A phenylalanine just past a cysteine-glycine-cysteine loop marked this site on a DUF6171 family protein from Paenibacillus. The binder was a nanobody, numbered here sequentially along its chain. Every effect on binding was a computed judgment of a predicted structure, and nothing was measured.

Target sequence: MATPPCRGCPGAMEVTAEQIVRLTDVVRRTPSDCVPDDVYEQRLVRCRECESLLDSHTCRHCGCFVQVRALLKERGCPYPGGSRWAV

Starting nanobody: QVQLVETGGGLVQPGGSLRLSCAASGFDISYNPSGWARQVPGKGLEWVSYIDSDGLTIYQDSVKGRFTISRDNAKSTVYLQMNSLKPEDTAVYYCATFHYNYEKGRHEISWGQGTQVTVSS

A model of the two together, with the target as the first chain:
């Protein structure tokens, strides 16, 4: 993860792929909470095709990182009218 | 303008408790993920906890069962309740929030200034 900003520095920083990977690494330290890798990749393919994905990482329906949410067994796709992960 | 202000740090003995607060302004925390990260001296920044807009919480394995992240949307505040503190929890704790910047058309992470937590006899 990048060095934290200096104290009192103005502005925000763009969300980076590294920051998201570090969050998924935290989740993966509890593998019983995670779906199998093939299910995870299938979920991510659906998110990449979805019109509700912003900036390649944020679902507009939950404000969440899809890379984090899709990894978790106990979470479903929040798409209105039905999950985009169910095929 | 997005601003995050951390409070609640300090010196505490091992086994003690602290509650960190992160007052947010300039955006709606109810629609955005937030989290806490810490920096141990001489080490990089690491995620401690994360909460998304629908209440999903994630904890680093070393703090599970001891730390609790929460938020109060009416007060625009994110909390980290830290119990059973250990010397290895000594760090500067930073609040972070993820939000959409409509002017730049992108998602951004904003950080607070940090609050020192020291766990020592």

The nanobody's CDR2 faced target Cys62, Arg69 and Arg75, while CDR3 reached target Phe65 and ran alongside Ala12 to Val15. Each variant carried mutations in the parent, meaning the best nanobody up to that point.

The first variant changed Phe98 to Met, His107 to Lys, Ile109 to Thr and Ser110 to Gln. Phe98 had rested on target Phe65, His107 and Ile109 had paired backbones with target Val15 and Met13, and Ser110 had grazed Ala12. The predicted verdict was destabilizing for binding. No reliable pose emerged, perhaps because several CDR3 anchors changed together.

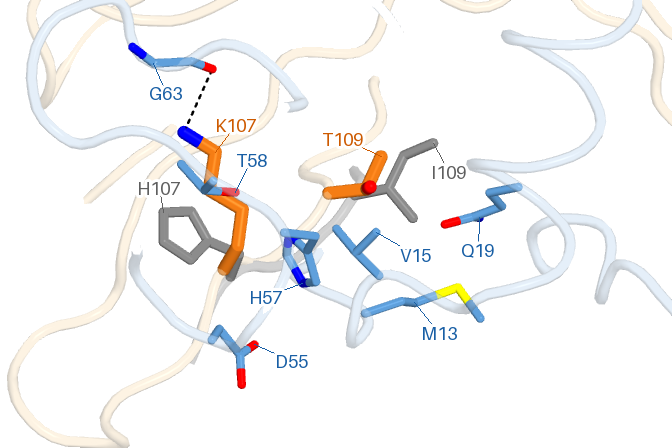
His107 to Lys and Ile109 to Thr near target Met13, Val15 and Asp55, with old side chains gray, new ones orange and target residues blue. Dashes in these pictures mark polar contacts in a single prediction; some don't hold up in repeat predictions, and the text doesn't count them.

Next came Tyr50 to Phe, Tyr59 to Met, Tyr100 to Asn and Glu108 to Asp. Tyr50 had touched target Leu23, and Glu108 Ala12 and Met13; the other tyrosines had brushed Val26 and Asp55. The predicted outcome was a loss of affinity. The placement was too uncertain to show why.

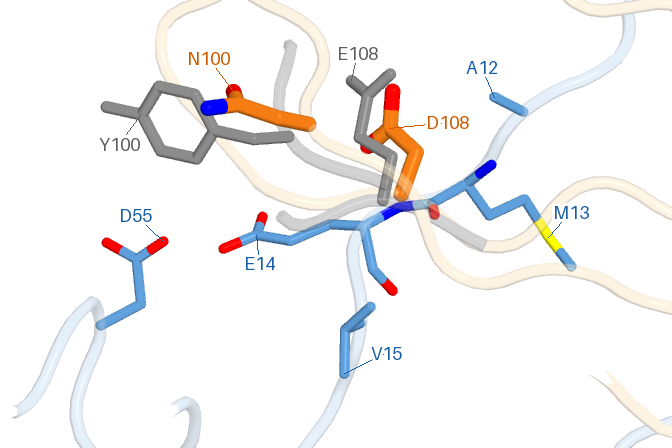
Glu108 to Asp and Tyr100 to Asn near target Ala12, Met13 and Asp55.

Another variant combined Ser53 to His, Asp54 to Thr, Leu56 to Tyr and Tyr100 to Val. These positions had, respectively, hydrogen-bonded to target Cys62, salt-bridged Arg69, leaned on Leu72 and Arg75, and brushed Asp55. The prediction placed it below the parent. It lacked a dependable pose, although the bulkier residues may have crowded CDR2.

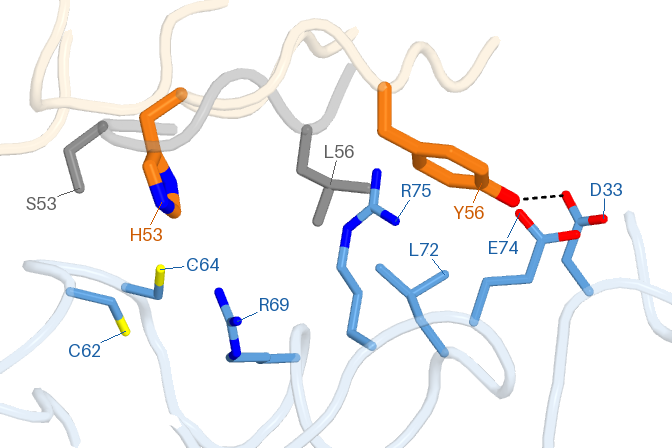
Leu56 to Tyr and Ser53 to His near target Cys62, Leu72 and Arg75.

Tyr31 to Gly and Pro33 to Ala altered CDR1, where the tyrosine had grazed target Gly63 and the proline had pressed against it. Predicted binding was essentially unaffected. Both replacements touched Gly63 lightly, suggesting that neither original side chain was essential. The parent stayed.

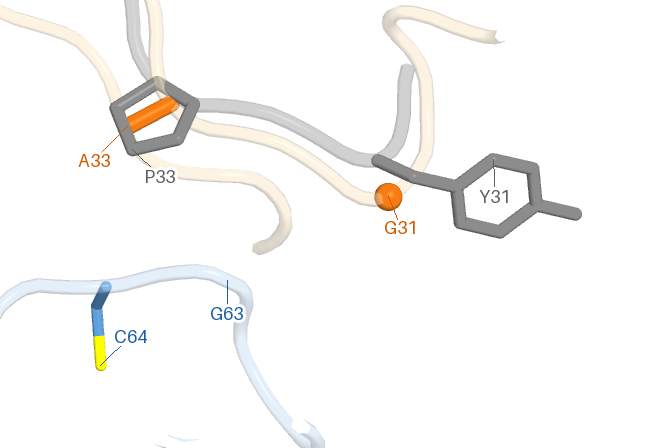
Pro33 to Ala and Tyr31 to Gly beside target Gly63 and Cys64.

Tyr31 to Gly returned with Leu56 to Ala and His107 to Thr. Leu56 had covered target Leu72 and Arg75, while His107 had lain against Leu54, His57 and Thr58. The modelled grip was far tighter than before, and this became the parent. Thr107 kept its backbone bonds to target Val15 and Asp55, hydrogen-bonded to Thr58 and nestled against Val15 and Phe65. Threonine's hydroxyl and methyl plausibly suited this partly polar, partly greasy recess. Ala56 still touched target Arg75, which gained a salt bridge from binder Asp54, so either region could have contributed.

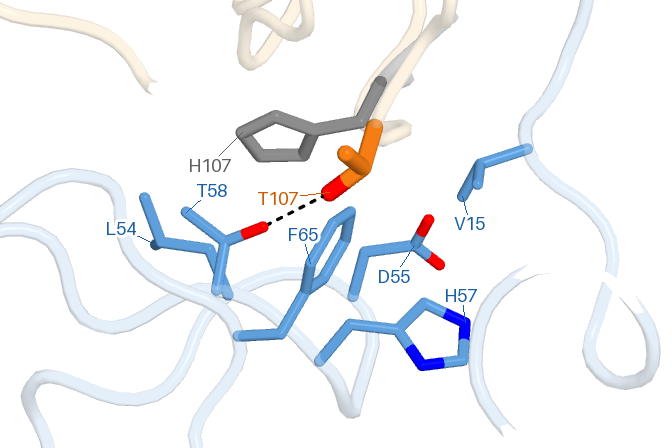
His107 to Thr among target Val15, Asp55, Thr58 and Phe65.

Asp54 to Thr, Ala56 to Gly, Ile58 to Val and Tyr100 to Lys followed. The old residues had engaged target Arg69 and Arg75, Arg75 alone, Val26 and Val27, and Leu54 and Asp55, respectively. Computed binding came out much weaker than the parent's. Thr54 offered hydrogen bonds in place of salt bridges, Gly56 scarcely reached Arg75, and binder Thr107 left Phe65. Several small losses may have added up.

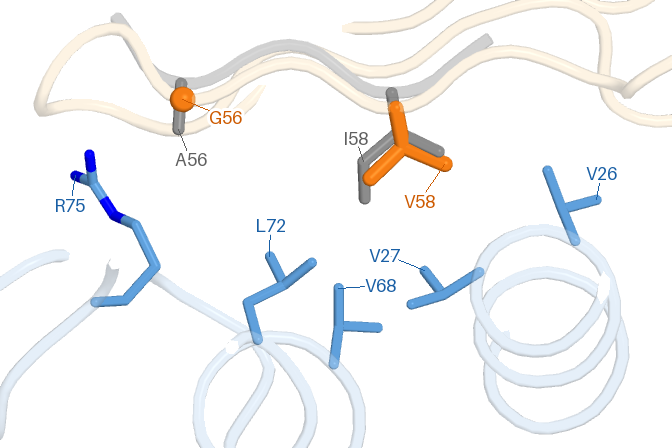
Ile58 to Val and Ala56 to Gly near target Val26, Val27 and Arg75.

Pro33 to Ala was then paired with Ile109 to Leu. Pro33 had sat against target Gly63, and Ile109 against Met13 and Gln19. The pair was predicted to stabilize binding and was carried forward. Ala33 formed a backbone hydrogen bond with Gly63, while Leu109 kept the backbone bond to Met13 and the Gln19 contact. Alanine has the amide hydrogen that proline lacks, a plausible advantage, although the same mutation had made no such bond earlier. Binder Tyr50 also gained a bond to target Phe65's backbone.

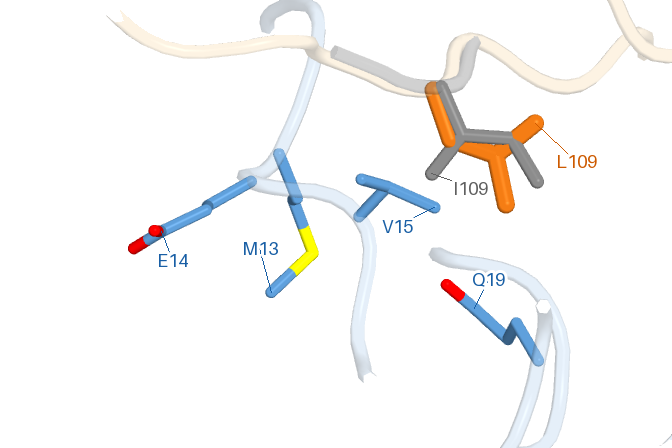
Ile109 to Leu beside target Met13, Val15 and Gln19.

Ala33 to Pro, Ala56 to Asp and Thr107 to Ser came next. Ala33 had bonded to target Gly63, Ala56 had touched Arg69 and Arg75, and Thr107 had fitted against Val15, His57 and Phe65. A large loss of affinity was predicted. Pro33 gave up the backbone bond, and Ser107 kept its hydrogen bonds but lost His57 and Phe65. Asp56's new salt bridge to Arg75 evidently did not compensate.

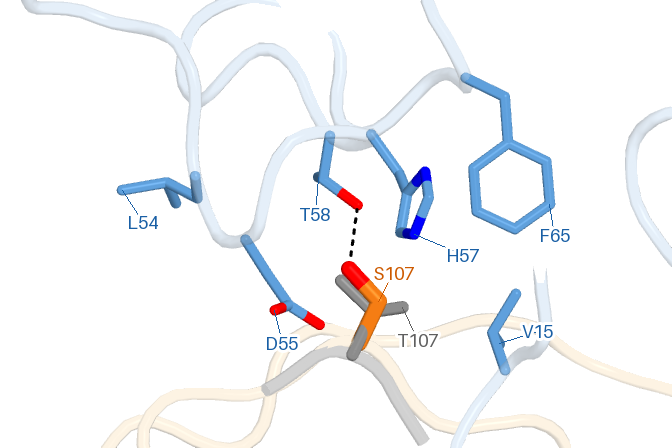
Thr107 to Ser among target Val15, His57, Thr58 and Phe65.

Ala56 to Asp and Thr107 to Ser were repeated with Asn32 to Ser, at a position that had skimmed target Cys62 and Gly63. The prediction put this variant far below the parent. Ser107 again missed His57 and Phe65, and binder Ala33 and Tyr50 lost their bonds to the target backbone. The repetition implicated the shared pair, without separating a missing methyl from an added charge.

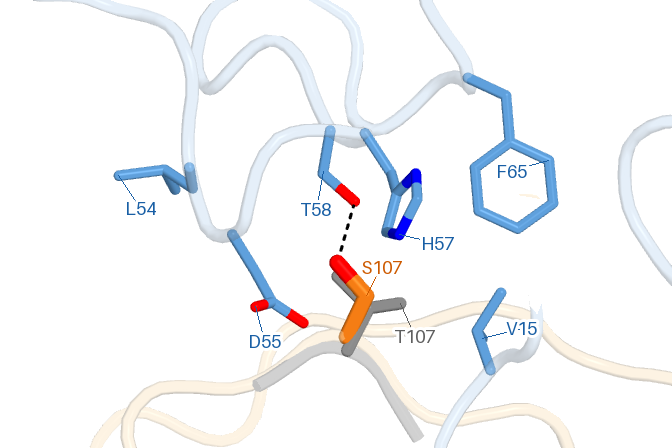
Thr107 to Ser near target Val15, Asp55 and Phe65.

Tyr100 to Gly, Glu108 to Ala and Leu109 to Asp replaced side chains that had met target Leu54 and Asp55, Ala12 and Met13, and Gln19, respectively. Predicted binding was much worse. No trustworthy pose remained; stripping CDR3 of contact surface while charging a hydrophobic position was a possible cause.

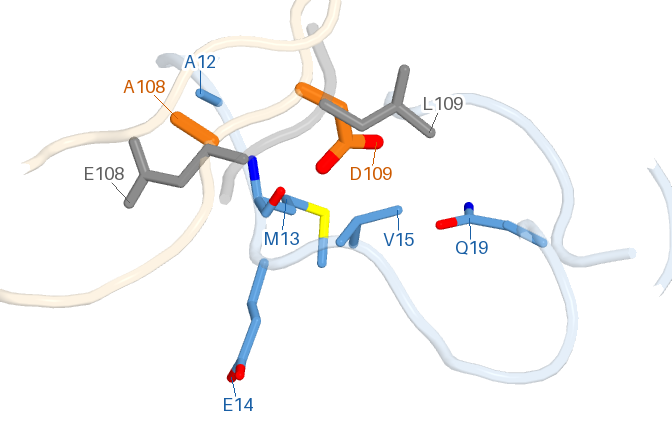
Leu109 to Asp and Glu108 to Ala, laid onto the parent's pose, near target Ala12, Met13 and Gln19.

Another variant carried Asn32 to Phe, Ser53 to Thr, Gly55 to Tyr and Tyr100 to Phe. Asn32 had skimmed the target's cysteine loop, Ser53 and Gly55 had bonded to Cys62 and Arg75, and Tyr100 had covered Leu54 and Asp55. The computed grip was looser than before. Nearly all these contacts survived, and although binder Ala56 left Arg69, the contacts did not clearly explain the decline.

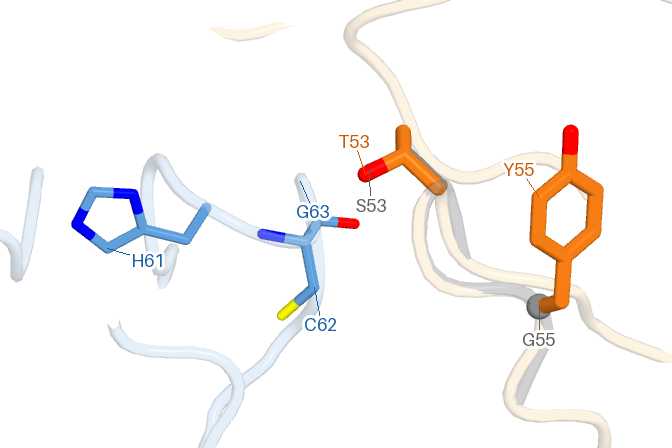
Ser53 to Thr and Gly55 to Tyr near target His61, Cys62 and Gly63.

Ser53 to Glu, Gly55 to Leu and Tyr100 to Glu revisited the residues facing target Cys62, Arg75 and Leu54. Modelled binding came out much weaker, and the pose shifted. Glu53 traded its Cys62 bonds for an Arg69 salt bridge, while Leu55 and Glu100 found no steady partner. Charge pairing seemed a poor substitute for the close fit.

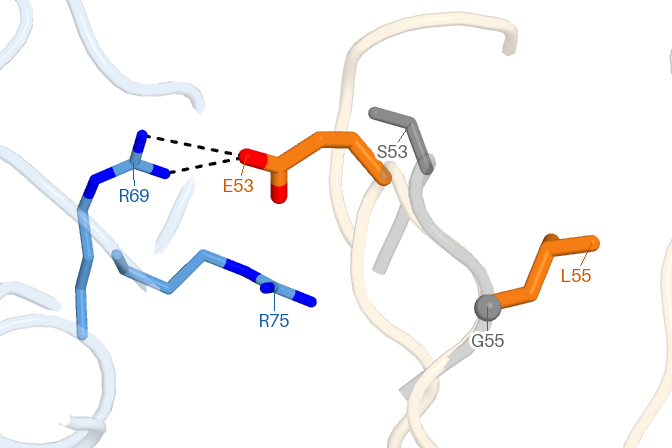
Ser53 to Glu and Gly55 to Leu near target Arg69 and Arg75, with the old binder laid onto the new pose.

Ala33 to Thr, Asp54 to Tyr and Glu108 to Ile changed the partners of target Gly63, of Cys62 and Arg69, and of Ala12 and Met13. The computed verdict was destabilizing. Thr33 bonded to Gly63 without the backbone pairing, Tyr54 lay against His61, Cys62 and Pro78, and Ile108 moved to Glu14. The new packing apparently did not repay the displaced contacts.

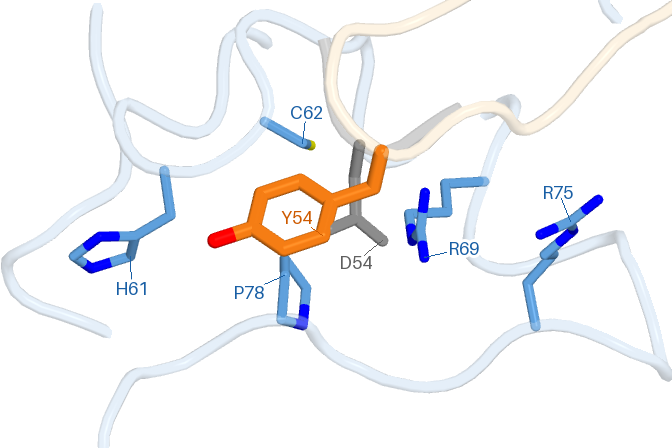
Asp54 to Tyr near target His61, Cys62, Arg69 and Pro78.

Asn32 to Ser, Asp54 to Ser, Thr57 to Ala and His99 to Arg were tried together. Only Asp54 had made substantial contacts, including its salt bridge to target Arg69. The predicted outcome was a gain of affinity, making this the parent. Ser54 hydrogen-bonded to Arg69, Ser32 and Ala57 touched the target lightly, and Arg99 had no stable contact. The contacts left the gain unexplained, but binder Asp52 paired with Arg69, so a second acid may have been unnecessary.

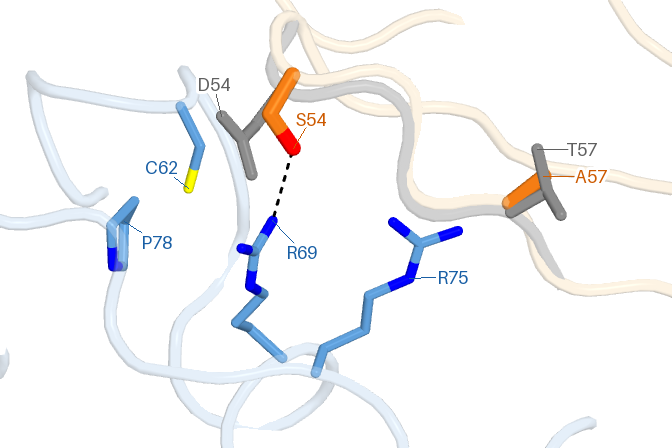
Asp54 to Ser and Thr57 to Ala near target Cys62, Arg69 and Arg75.

Ile58 to Asp came with Tyr102 to Gln and Leu109 to Ile. Ile58 had nestled among target Val26, Val27, Val68 and Leu72, Tyr102 had grazed Leu54, and Leu109 had rested on Gln19. The variant fell far below the parent in the prediction. Of that hydrophobic patch Asp58 kept only Val27, and it sat near target Asp33. Lost packing and charge repulsion were the likeliest causes.

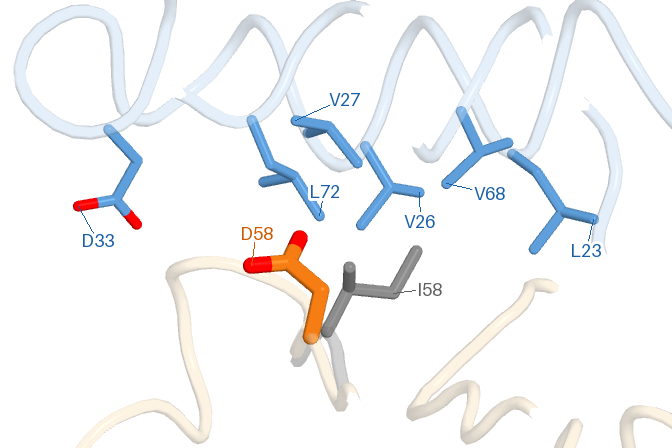
Ile58 to Asp among target Val26, Val27, Asp33, Val68 and Leu72.

Ala33 to Val, Asp52 to Tyr and Ser54 to Thr enlarged residues that had held target Gly63, Cys62, Cys64 and Arg69. Binding was predicted to be much worse. No convincing pose appeared, though crowding and removal of the Asp52 salt bridge were reasonable suspects.

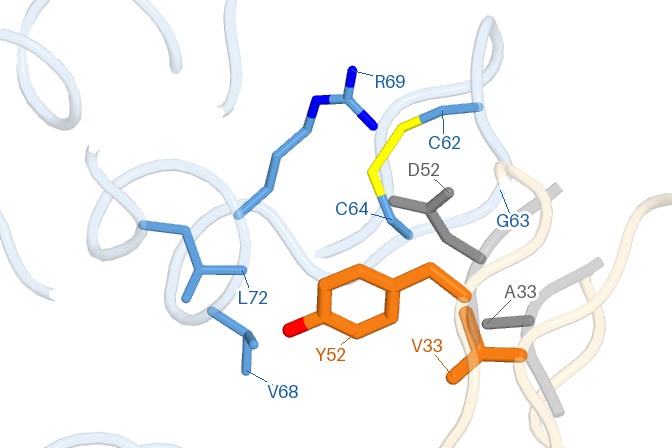
Asp52 to Tyr and Ala33 to Val near target Cys62, Gly63, Cys64 and Arg69.

Ser32 to Asn accompanied Tyr50 to Leu and Phe98 to Glu. Ser32 had brushed target Gly63, while both rings had lain against Leu23 and Phe65. The expected grip was far looser than before. The binder could not be placed reliably, perhaps because a hydrophobic surface had lost its aromatic cover and been offered a charge.

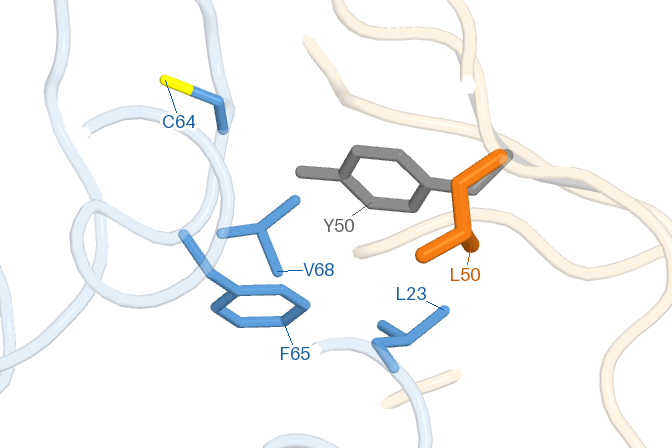
Tyr50 to Leu, laid onto the parent's pose, near target Leu23, Phe65 and Val68.

Ser32 to Gly, Asp52 to Ser and Ala56 to Phe altered the light contact with target Gly63, the Arg69 salt bridge and the Arg75 contact, respectively. Predicted binding came out much weaker. Ser52 lost the bridge and scarcely reached the cysteines, and neighbouring Ser53 lost its backbone pairing with target Cys62. Phe56 added contact with Leu72, apparently too little to offset this.

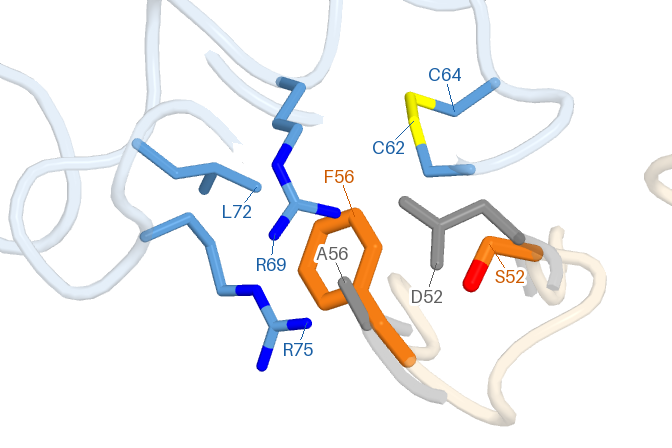
Asp52 to Ser and Ala56 to Phe near target Cys62, Arg69, Leu72 and Arg75.

Ser54 to Asp and Leu109 to Phe replaced residues that had met target Arg69 and Gln19. The prediction was strongly destabilizing for binding. Asp54 regained its salt bridge, and Phe109 left Gln19 for Met13, Glu14 and Val15. Binder Trp47, Tyr50 and Asp52 each lost a contact, suggesting poorer seating across the interface.

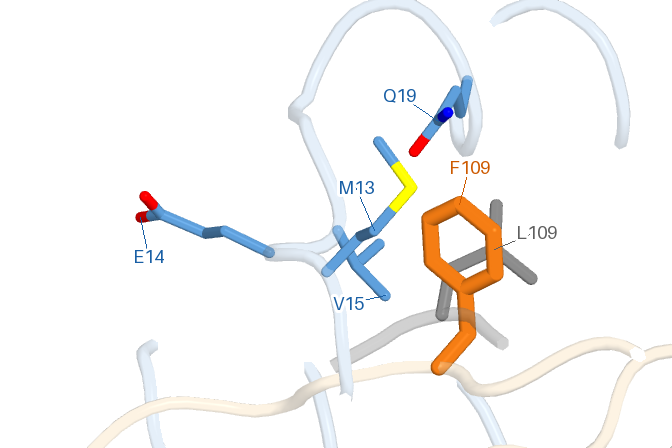
Leu109 to Phe beside target Met13, Glu14, Val15 and Gln19.

The best design overall therefore carried Gly31, Ser32, Ala33, Ser54, Ala56, Ala57, Arg99, Thr107 and Leu109. It had a confidently modelled interface and was predicted to bind far better than the starting nanobody.

Final nanobody: QVQLVETGGGLVQPGGSLRLSCAASGFDISGSASGWARQVPGKGLEWVSYIDSSGAAIYQDSVKGRFTISRDNAKSTVYLQMNSLKPEDTAVYYCATFRYNYEKGRTELSWGQGTQVTVSS

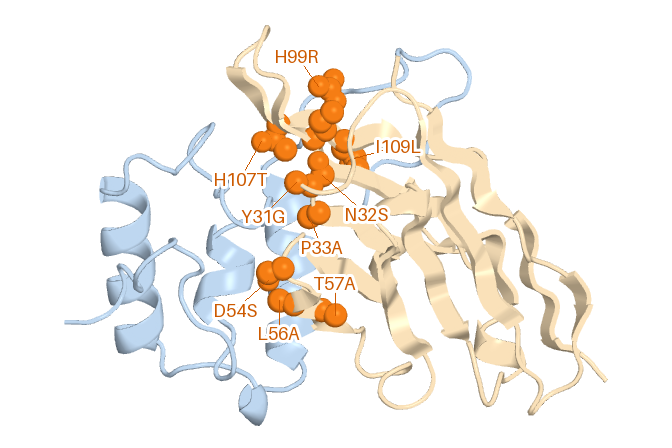
The whole final complex, with the target pale blue, the binder pale orange and side chains that differ from the start as orange spheres.

Because mutations always came in groups, each preference remained an inference. The predictions favored hydrophobic cover for the target's centre: binder Trp47, Tyr50 and Phe98 around Leu23 and Phe65, and Ile58 against Val26, Val27, Val68 and Leu72. They also favored backbone pairing, with binder Ala33 and Ser53 holding target Gly63 and Cys62, and Thr107 and Leu109 holding target Val15 and Met13. Position 107 seemed to need both a hydroxyl and a methyl, and 109 a medium aliphatic side chain. Near target Arg69 and Arg75, the favored arrangement was one acid at binder position 52, with small neutral residues at 54 and 56.

The predictions argued against charges at binder positions 58, 98 and 109, bulky residues from 52 to 56, and extra salt bridges gained at the expense of a close fit.